Engineer: An arginine stands out at this site, a positive charge beside a run of acidic residues. It belongs to our target, a bacterial 4-hydroxy-2-oxoglutarate/2-dehydro-3-deoxyphosphogluconate aldolase.

The target sequence is: MKNREHIKSELLERKISAIIRTDNQKVAEQAMQAAVDGGFRVVEFTLTTPGSLNLITQFRENDDLIVGAGTVMSPTIVQEAVEAGAQFLVSPVCNVDVIQEAEKLDVVSIPGTFTATEMETAHRAGADFVKLFPAPANVAEYIRFILAPLPYLKIFPTSGVNLDNMLDVLQAGAAGTGFVRPLFDPEMIRNKNYDGIRQRAEAIVERLASL

The starting antibody Fv is: VH: EVQLQESGPSLVKPSQTLSLTCSVTGDSIDKRRYSWIRKFPGNKLEYMGYIEKYDYTYYHPSLKSRISITRDTSKNQYYLQLNSVTTEDTATYYCASGMGSVWGAGTTVTVSS VL: DIVLTQSPATLSVTPGDSVSLSCRASQSNYYLLHWYQQKSHESPRLLIKYASELESGIPSRFSGSGSGTDFTLSINSVETEDFGMYFCQQRNYRRPTFGGGTKLEIK

A model of the two together, with the target as the first chain:
Amino acid sequence: MKNREHIKSELLERKISAIIRTDNQKVAEQAMQAAVDGGFRVVEFTLTTPGSLNLITQFRENDDLIVGAGTVMSPTIVQEAVEAGAQFLVSPVCNVDVIQEAEKLDVVSIPGTFTATEMETAHRAGADFVKLFPAPANVAEYIRFILAPLPYLKIFPTSGVNLDNMLDVLQAGAAGTGFVRPLFDPEMIRNKNYDGIRQRAEAIVERLASL
Amino acid sequence: EVQLQESGPSLVKPSQTLSLTCSVTGDSIDKRRYSWIRKFPGNKLEYMGYIEKYDYTYYHPSLKSRISITRDTSKNQYYLQLNSVTTEDTATYYCASGMGSVWGAGTTVTVSS
Amino acid sequence: DIVLTQSPATLSVTPGDSVSLSCRASQSNYYLLHWYQQKSHESPRLLIKYASELESGIPSRFSGSGSGTDFTLSINSVETEDFGMYFCQQRNYRRPTFGGGTKLEIK
């Protein structure tokens, strides 16, 4: 069984991911470590974050984690992220060249989509998941409508999922969901309140366990 | 505390296969990367390759035609096999956690007739 | 591969001296640069991670600095147990490479 298939299975099992984008490498490191301490095991560093490739390599040394790169915008960047140890690649758009390069390198891809056509385009190009980004106001209902005719899609909403709606989103059939601001609260990041981030991570993990 | 110990022959004839075992205590070998590194006479270090989760392996390109790294999680051991050795393979062989976080004591292997 | 050139090859000092060991990379590896000590008849020991982060249990007289292609390991007031070989390592995820080493010996 290929490594990509193992990673896909881990993502499906774990359901939730922590996604960090900051302008400071040390803050990104400490905030993500707080999310891990709170129970997150799937972590994503956006490549717009300073030192993100180094952070990917660093966090890959913890084999309990699944580590990915976000904002992957070209085949060259796919190669760099994979060389740094990224196990899954996330992008804000559906770029077929990025999807195909990830498949060639045996790495999971999660391209950004919004419409059924974009999701189907990504799926046909070989994407392992389709990111729903940004998540719409009625995200659970949106997912149900898409999955009714396209039940094979593995939809991964981000930027609109929080403690209040996460169970509804998963019960609607989402393959998993990513947490940005509901986990990495901008005020907590500014104040370096890593204990607060850990407590939020714990709350999200506890909510997931209630399913 | 993680501890690693290499075992195997100290003398191997040219053209034969070098086989080494690394025994690990204090950690489960299926949880993280484990590596083989060798030190040649003259103090040159070479990172030979690794095995990690899901039995994924990576080998230095200069060795990939004749190297194999495997593991037995029930014994908490991992192994190096280096085929078709020459005198240039004479070195001290180390097992290591990660990329060199903790090292074994090393075992010196001489390749000669 | 990224080639690491260490200098000097040998450094002879008296205990109490402060010293600096150099590692130059053939191309930038950001700060994924690590330092190791290997004493006679011992295995290598990790000293410094990511150019400047001191490994747990390592005395504070050791420090690392540098970025890009030029890196330095500093020992403030060398002690008798510090004599031995010092290696730098760059940590590309798949193909780490090592420098040729600097021997720190007693004068």

Analyst: That is target R60, followed by E61, D63 and D64, on a mostly helical surface. Numbering runs sequentially along each chain. Every structure and outcome here is a computed prediction, and none is a measurement.

Engineer: What does heavy-chain M99S do in CDR-H3?

Analyst: The modelled interaction gets stronger, and this mutant becomes the parent. Methionine only grazes target T57, and serine only grazes E61. The gains lie elsewhere: heavy-chain R32 and K53 form salt bridges with target D64 and E10, and heavy-chain Y54 packs against E10. A smaller side chain may let the neighboring loops settle.

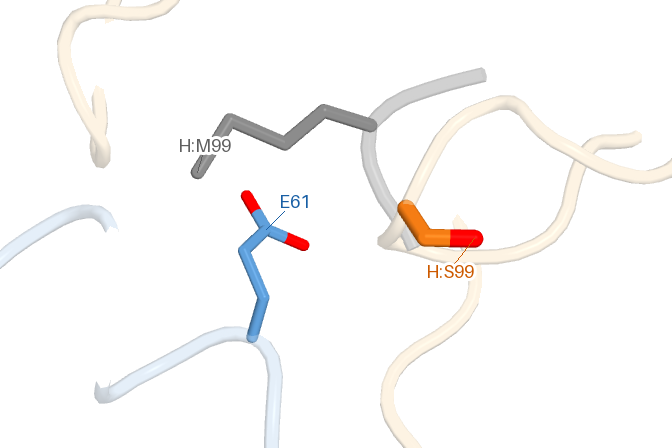
Heavy-chain M99S near target E61, with the old side chain gray, the new one orange and target residues blue. Each close-up shows one of several predicted models, with close polar atoms joined by dashes; some don't hold up in repeat predictions, and the text doesn't count them.

Engineer: And light-chain Y93E+R94Y, in CDR-L3?

Analyst: The pair is strongly disfavored by the calculation, which finds no reliable pose. In the parent, Y93 lies against target T57, R60, A84 and G85 and hydrogen-bonds to R60, while R94 rests on target E83. Trading a ring and a positive charge for an acid and a ring may suit this patch poorly, but their effects are entangled.

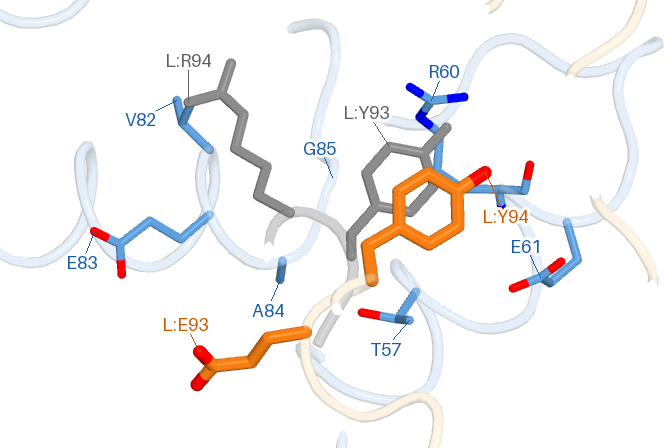
Light-chain Y93E+R94Y with target T57, R60, E83, A84 and G85.

Engineer: What about heavy-chain D55G+light-chain R95L?

Analyst: That is predicted to be harmful. Position 55 in CDR-H2 has no lasting contact either way, and position 95 in CDR-L3 loses only a faint touch on target E83. Heavy-chain R33 gains contacts with target E61 and D63, but heavy-chain E52 loses its salt bridge to R60, and light-chain packing on target N54 and T57 recedes. The cost seems indirect.

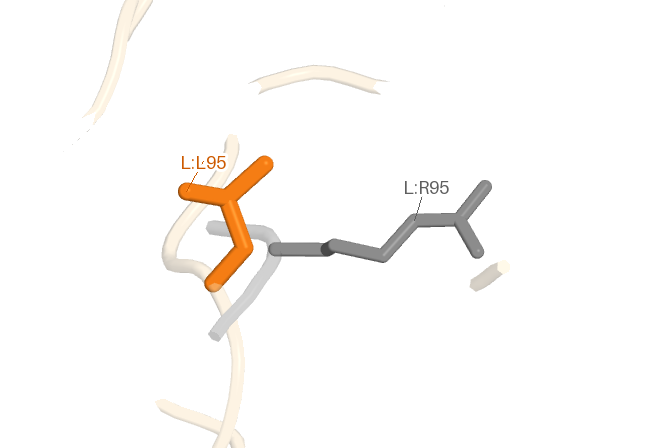
Light-chain R95L, with no target residue close enough to draw.

Engineer: How does heavy-chain R33A fare in CDR-H1?

Analyst: The modelled interaction gets much weaker, with no dependable pose. R33 hydrogen-bonds to target D63 through its backbone, which alanine also has, so that contact does not explain the result. The arginine may support the loop or offset the nearby negative charge.

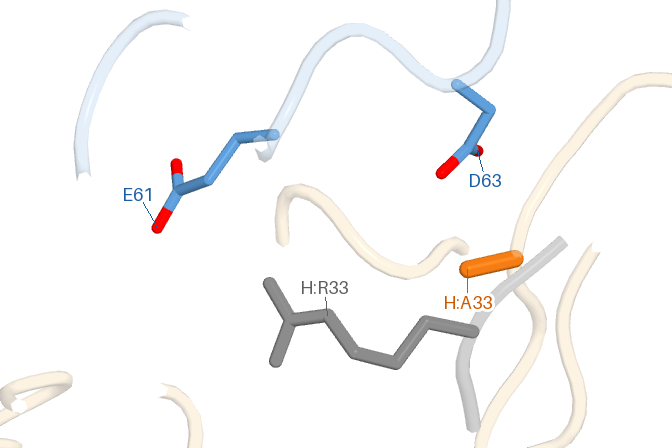
Heavy-chain R33A beside target E61 and D63.

Engineer: Take heavy-chain K53Y+Y54F, in CDR-H2.

Analyst: These edits are predicted to be very harmful, and the complex has no convincing arrangement. The parent's K53 forms a salt bridge with target E10, despite lying near target R14. Y54 packs on target H6 and E10 and hydrogen-bonds to E10. Removing both polar partners of that glutamate is a plausible cause.

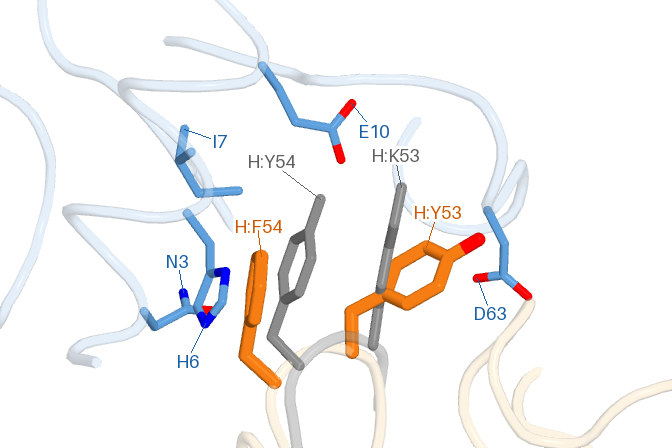
Heavy-chain K53Y+Y54F laid onto the parent's pose, near target H6, I7 and E10.

Engineer: What happens with light-chain Y93P?

Analyst: The calculation disfavors it. Tyrosine's broad packing and its hydrogen bond to target R60 give way to glancing contacts with T57, E83 and A84. Heavy-chain R33 also ends up near the like charge of R60. Proline presumably lacks the reach to cover this patch.

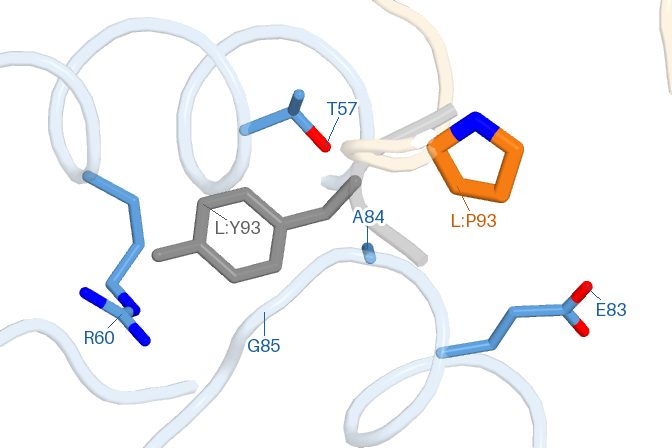
Light-chain Y93P among target T57, R60, E83, A84 and G85.

Engineer: And light-chain R94Y by itself?

Analyst: The modelled interaction becomes far weaker. Tyrosine still packs on target E83 and even adds a hydrogen bond to the backbone of V82. Heavy-chain R33 bonds to the backbone of target R60 but sits near its positive charge. Losing an arginine beside E83 may matter, though the contacts give no clear explanation.

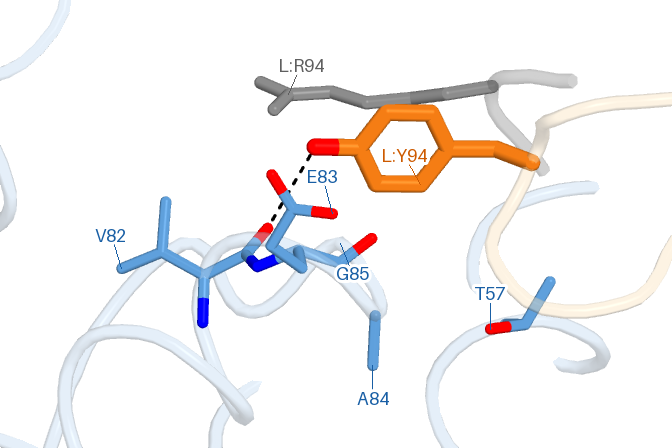
Light-chain R94Y near target V82, E83 and A84.

Engineer: What does light-chain Y30D bring to CDR-L1?

Analyst: It is predicted to be helpful, and the new parent carries it along with heavy-chain M99S. Tyrosine merely brushes target N54, whereas aspartate packs against it and hydrogen-bonds to target Q25. A short hydrogen-bond acceptor seems to suit these two amide side chains.

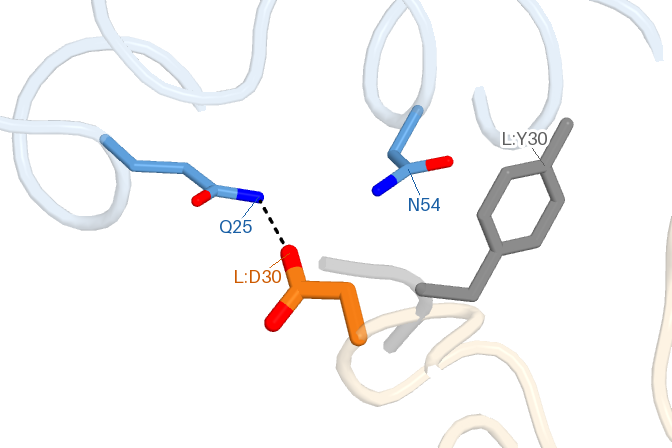
Light-chain Y30D beside target Q25 and N54.

Engineer: How about heavy-chain R32E+Y56G?

Analyst: This mutant is heavily disfavored by the calculation. R32 packs on target D63 and pairs with D64, while glutamate puts a negative charge beside D63. Glycine gives up the packing of Y56 on target N3. The pose shifts, breaking the light-chain Y50 hydrogen bond to target E61 and a light-chain R94 salt bridge to E83. Repulsion is a likely contributor, but neither edit is isolated.

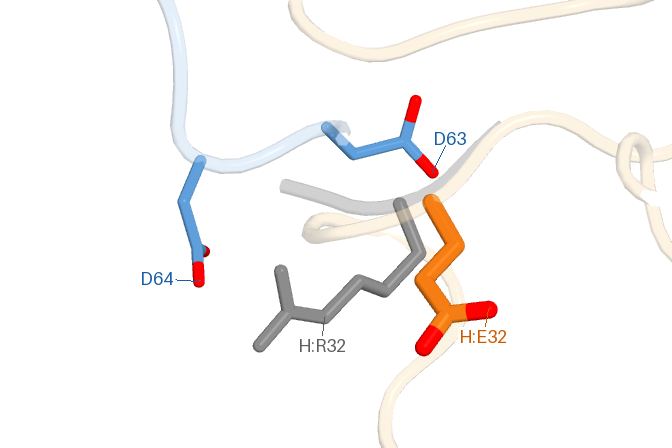
Heavy-chain R32E next to target D63 and D64.

Engineer: What does heavy-chain Y54D do?

Analyst: The modelled interaction weakens sharply, leaving no credible pose. The ring that lies on target H6 and E10 is gone, as is the hydroxyl that bonds to E10. Aspartate probably adds repulsion from that glutamate, so the same residue can suit one patch and clash with another.

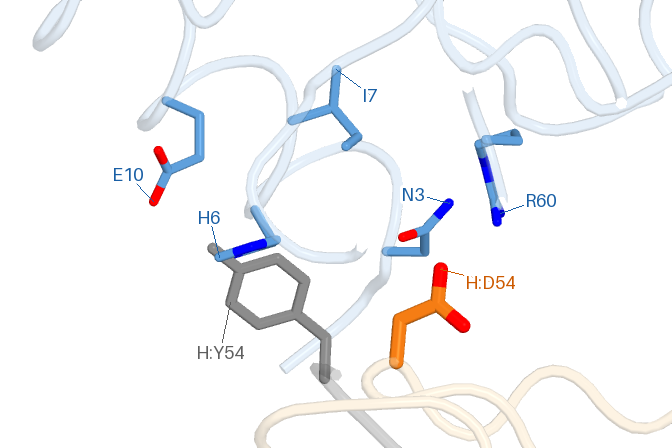
Heavy-chain Y54D with target N3, H6, I7, E10 and R60.

Engineer: And light-chain Y31F, in CDR-L1?

Analyst: It is predicted to be harmless, with no clear gain, so the parent keeps Y31. The hydrogen bond to target Q58 disappears, but phenylalanine packs against N54 and Q58, which may compensate.

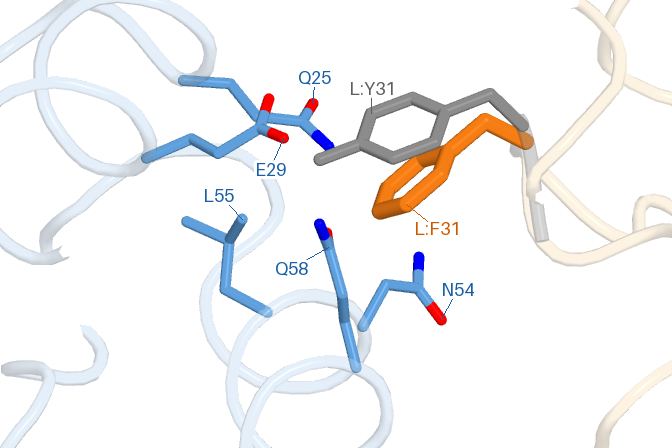
Light-chain Y31F near target Q25, N54 and Q58.

Engineer: What comes of heavy-chain Y56N+light-chain E53K?

Analyst: The calculation favors the pair, and both edits join the parent. Asparagine keeps the packing on target N3 and adds a hydrogen bond to it. In CDR-L2, the parent's E53 has no stable contact, while lysine forms a salt bridge with target E29. Light-chain D30 also gains packing on target Q25. Either edit, or both, could account for the improvement.

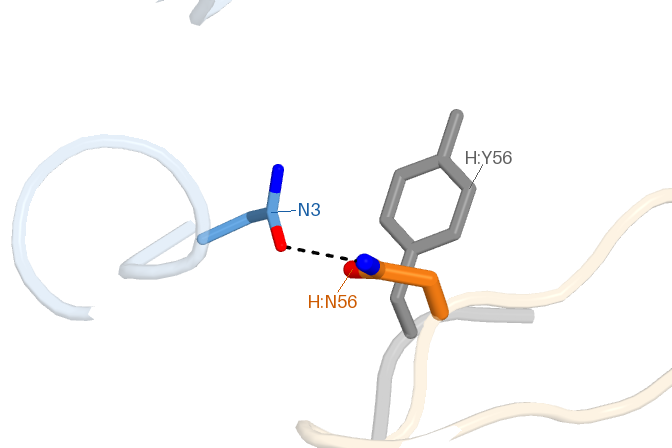
Heavy-chain Y56N beside target N3.

Engineer: Consider heavy-chain Y54F+light-chain L32I.

Analyst: The modelled interaction gets weaker. Phenylalanine packs on target H6, I7 and E10 but cannot hydrogen-bond to E10, and heavy-chain K53 loses its salt bridge there too. Isoleucine keeps contact with target N54 and exchanges T57 for Q58. Heavy-chain R32 and R33 also rearrange their bonds to the target's acidic run. The missing hydroxyl is a reasonable suspect, though L32I may contribute.

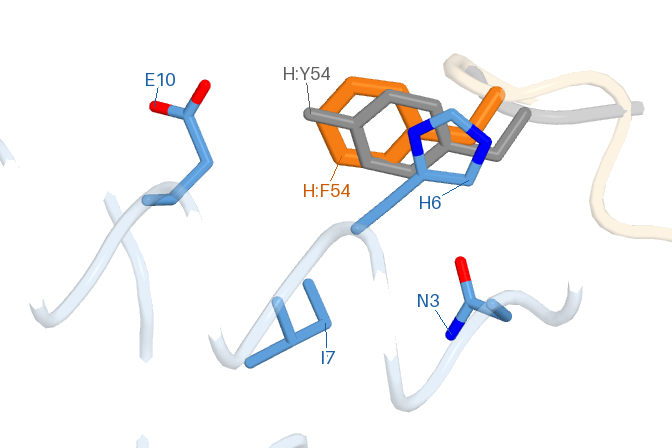
Heavy-chain Y54F with target N3, H6, I7 and E10.

Engineer: And heavy-chain E52Y+light-chain R94Y?

Analyst: A very harmful combination, according to the prediction. The E52 salt bridge to target R60 dwindles to a slight touch. Light-chain position 94 leaves its loose contact with target V82 and E83, and the tyrosine bonds to R60 and packs on R60 and G85. Heavy-chain contacts with target N3, E10 and D63 also drop away. Since R94Y alone is strongly disfavored in an earlier parent, the share due to E52Y is uncertain.

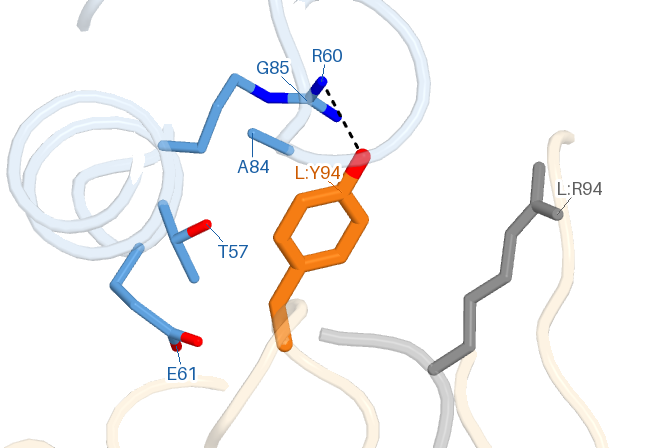
Light-chain R94Y near target R60, A84 and G85.

Engineer: What about light-chain R91Y, in CDR-L3?

Analyst: The modelled interaction is about unchanged, and the parent stays. A salt bridge to target E61 becomes a hydrogen bond, with added packing on T57 and E61. Heavy-chain K31 takes over the pairing with target D64 as R32 moves to D63, while the hydrogen bonds from heavy-chain R33 and N56 lapse. Gains and losses appear to balance.

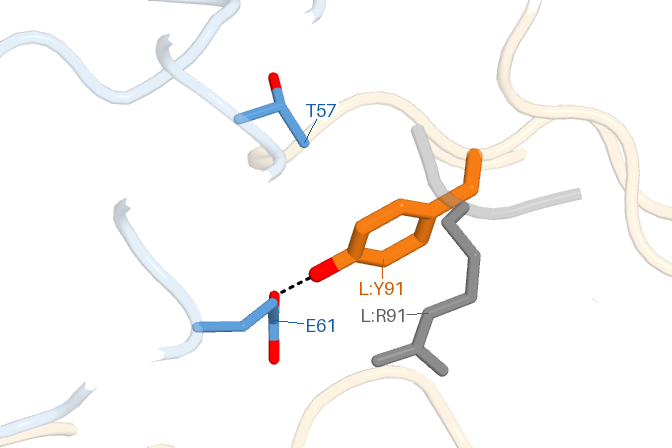
Light-chain R91Y beside target T57 and E61.

Engineer: Which design comes out best overall?

Analyst: The one with heavy-chain M99S+Y56N and light-chain Y30D+E53K. It is strongly favored over the start, and its predicted interface is confident.

Its sequence is: VH: EVQLQESGPSLVKPSQTLSLTCSVTGDSIDKRRYSWIRKFPGNKLEYMGYIEKYDNTYYHPSLKSRISITRDTSKNQYYLQLNSVTTEDTATYYCASGSGSVWGAGTTVTVSS VL: DIVLTQSPATLSVTPGDSVSLSCRASQSNDYLLHWYQQKSHESPRLLIKYASKLESGIPSRFSGSGSGTDFTLSINSVETEDFGMYFCQQRNYRRPTFGGGTKLEIK

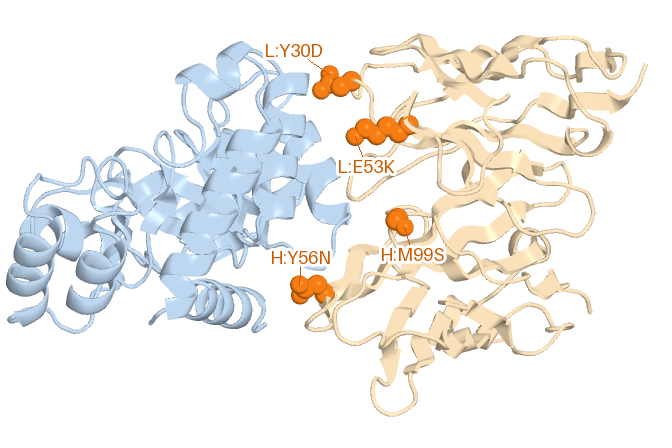
The final complex, with the target pale blue, the binder pale orange and side chains that differ from the start as orange spheres.

Engineer: So what does this target want from a binder?

Analyst: The predictions favor matched charges supported by tyrosines. On the heavy chain, R32 and R33 face target D63 and D64, E52 pairs with R60, and K53 and Y54 share E10. A small serine suits position 99, and asparagine at 56 offers target N3 a hydrogen bond.

On the light chain, Y93 covers the patch around target R60, while Y50 and R91 hold E61. D30 meets target Q25 and N54, L32 packs on N54 and T57, and K53 pairs with E29. Position 31 tolerates phenylalanine, and 91 tolerates tyrosine.

The predictions argue against acids facing target E10 or D63, against shortening heavy-chain R33 or light-chain Y93, and against tyrosine in place of light-chain R94, even where it makes new contacts.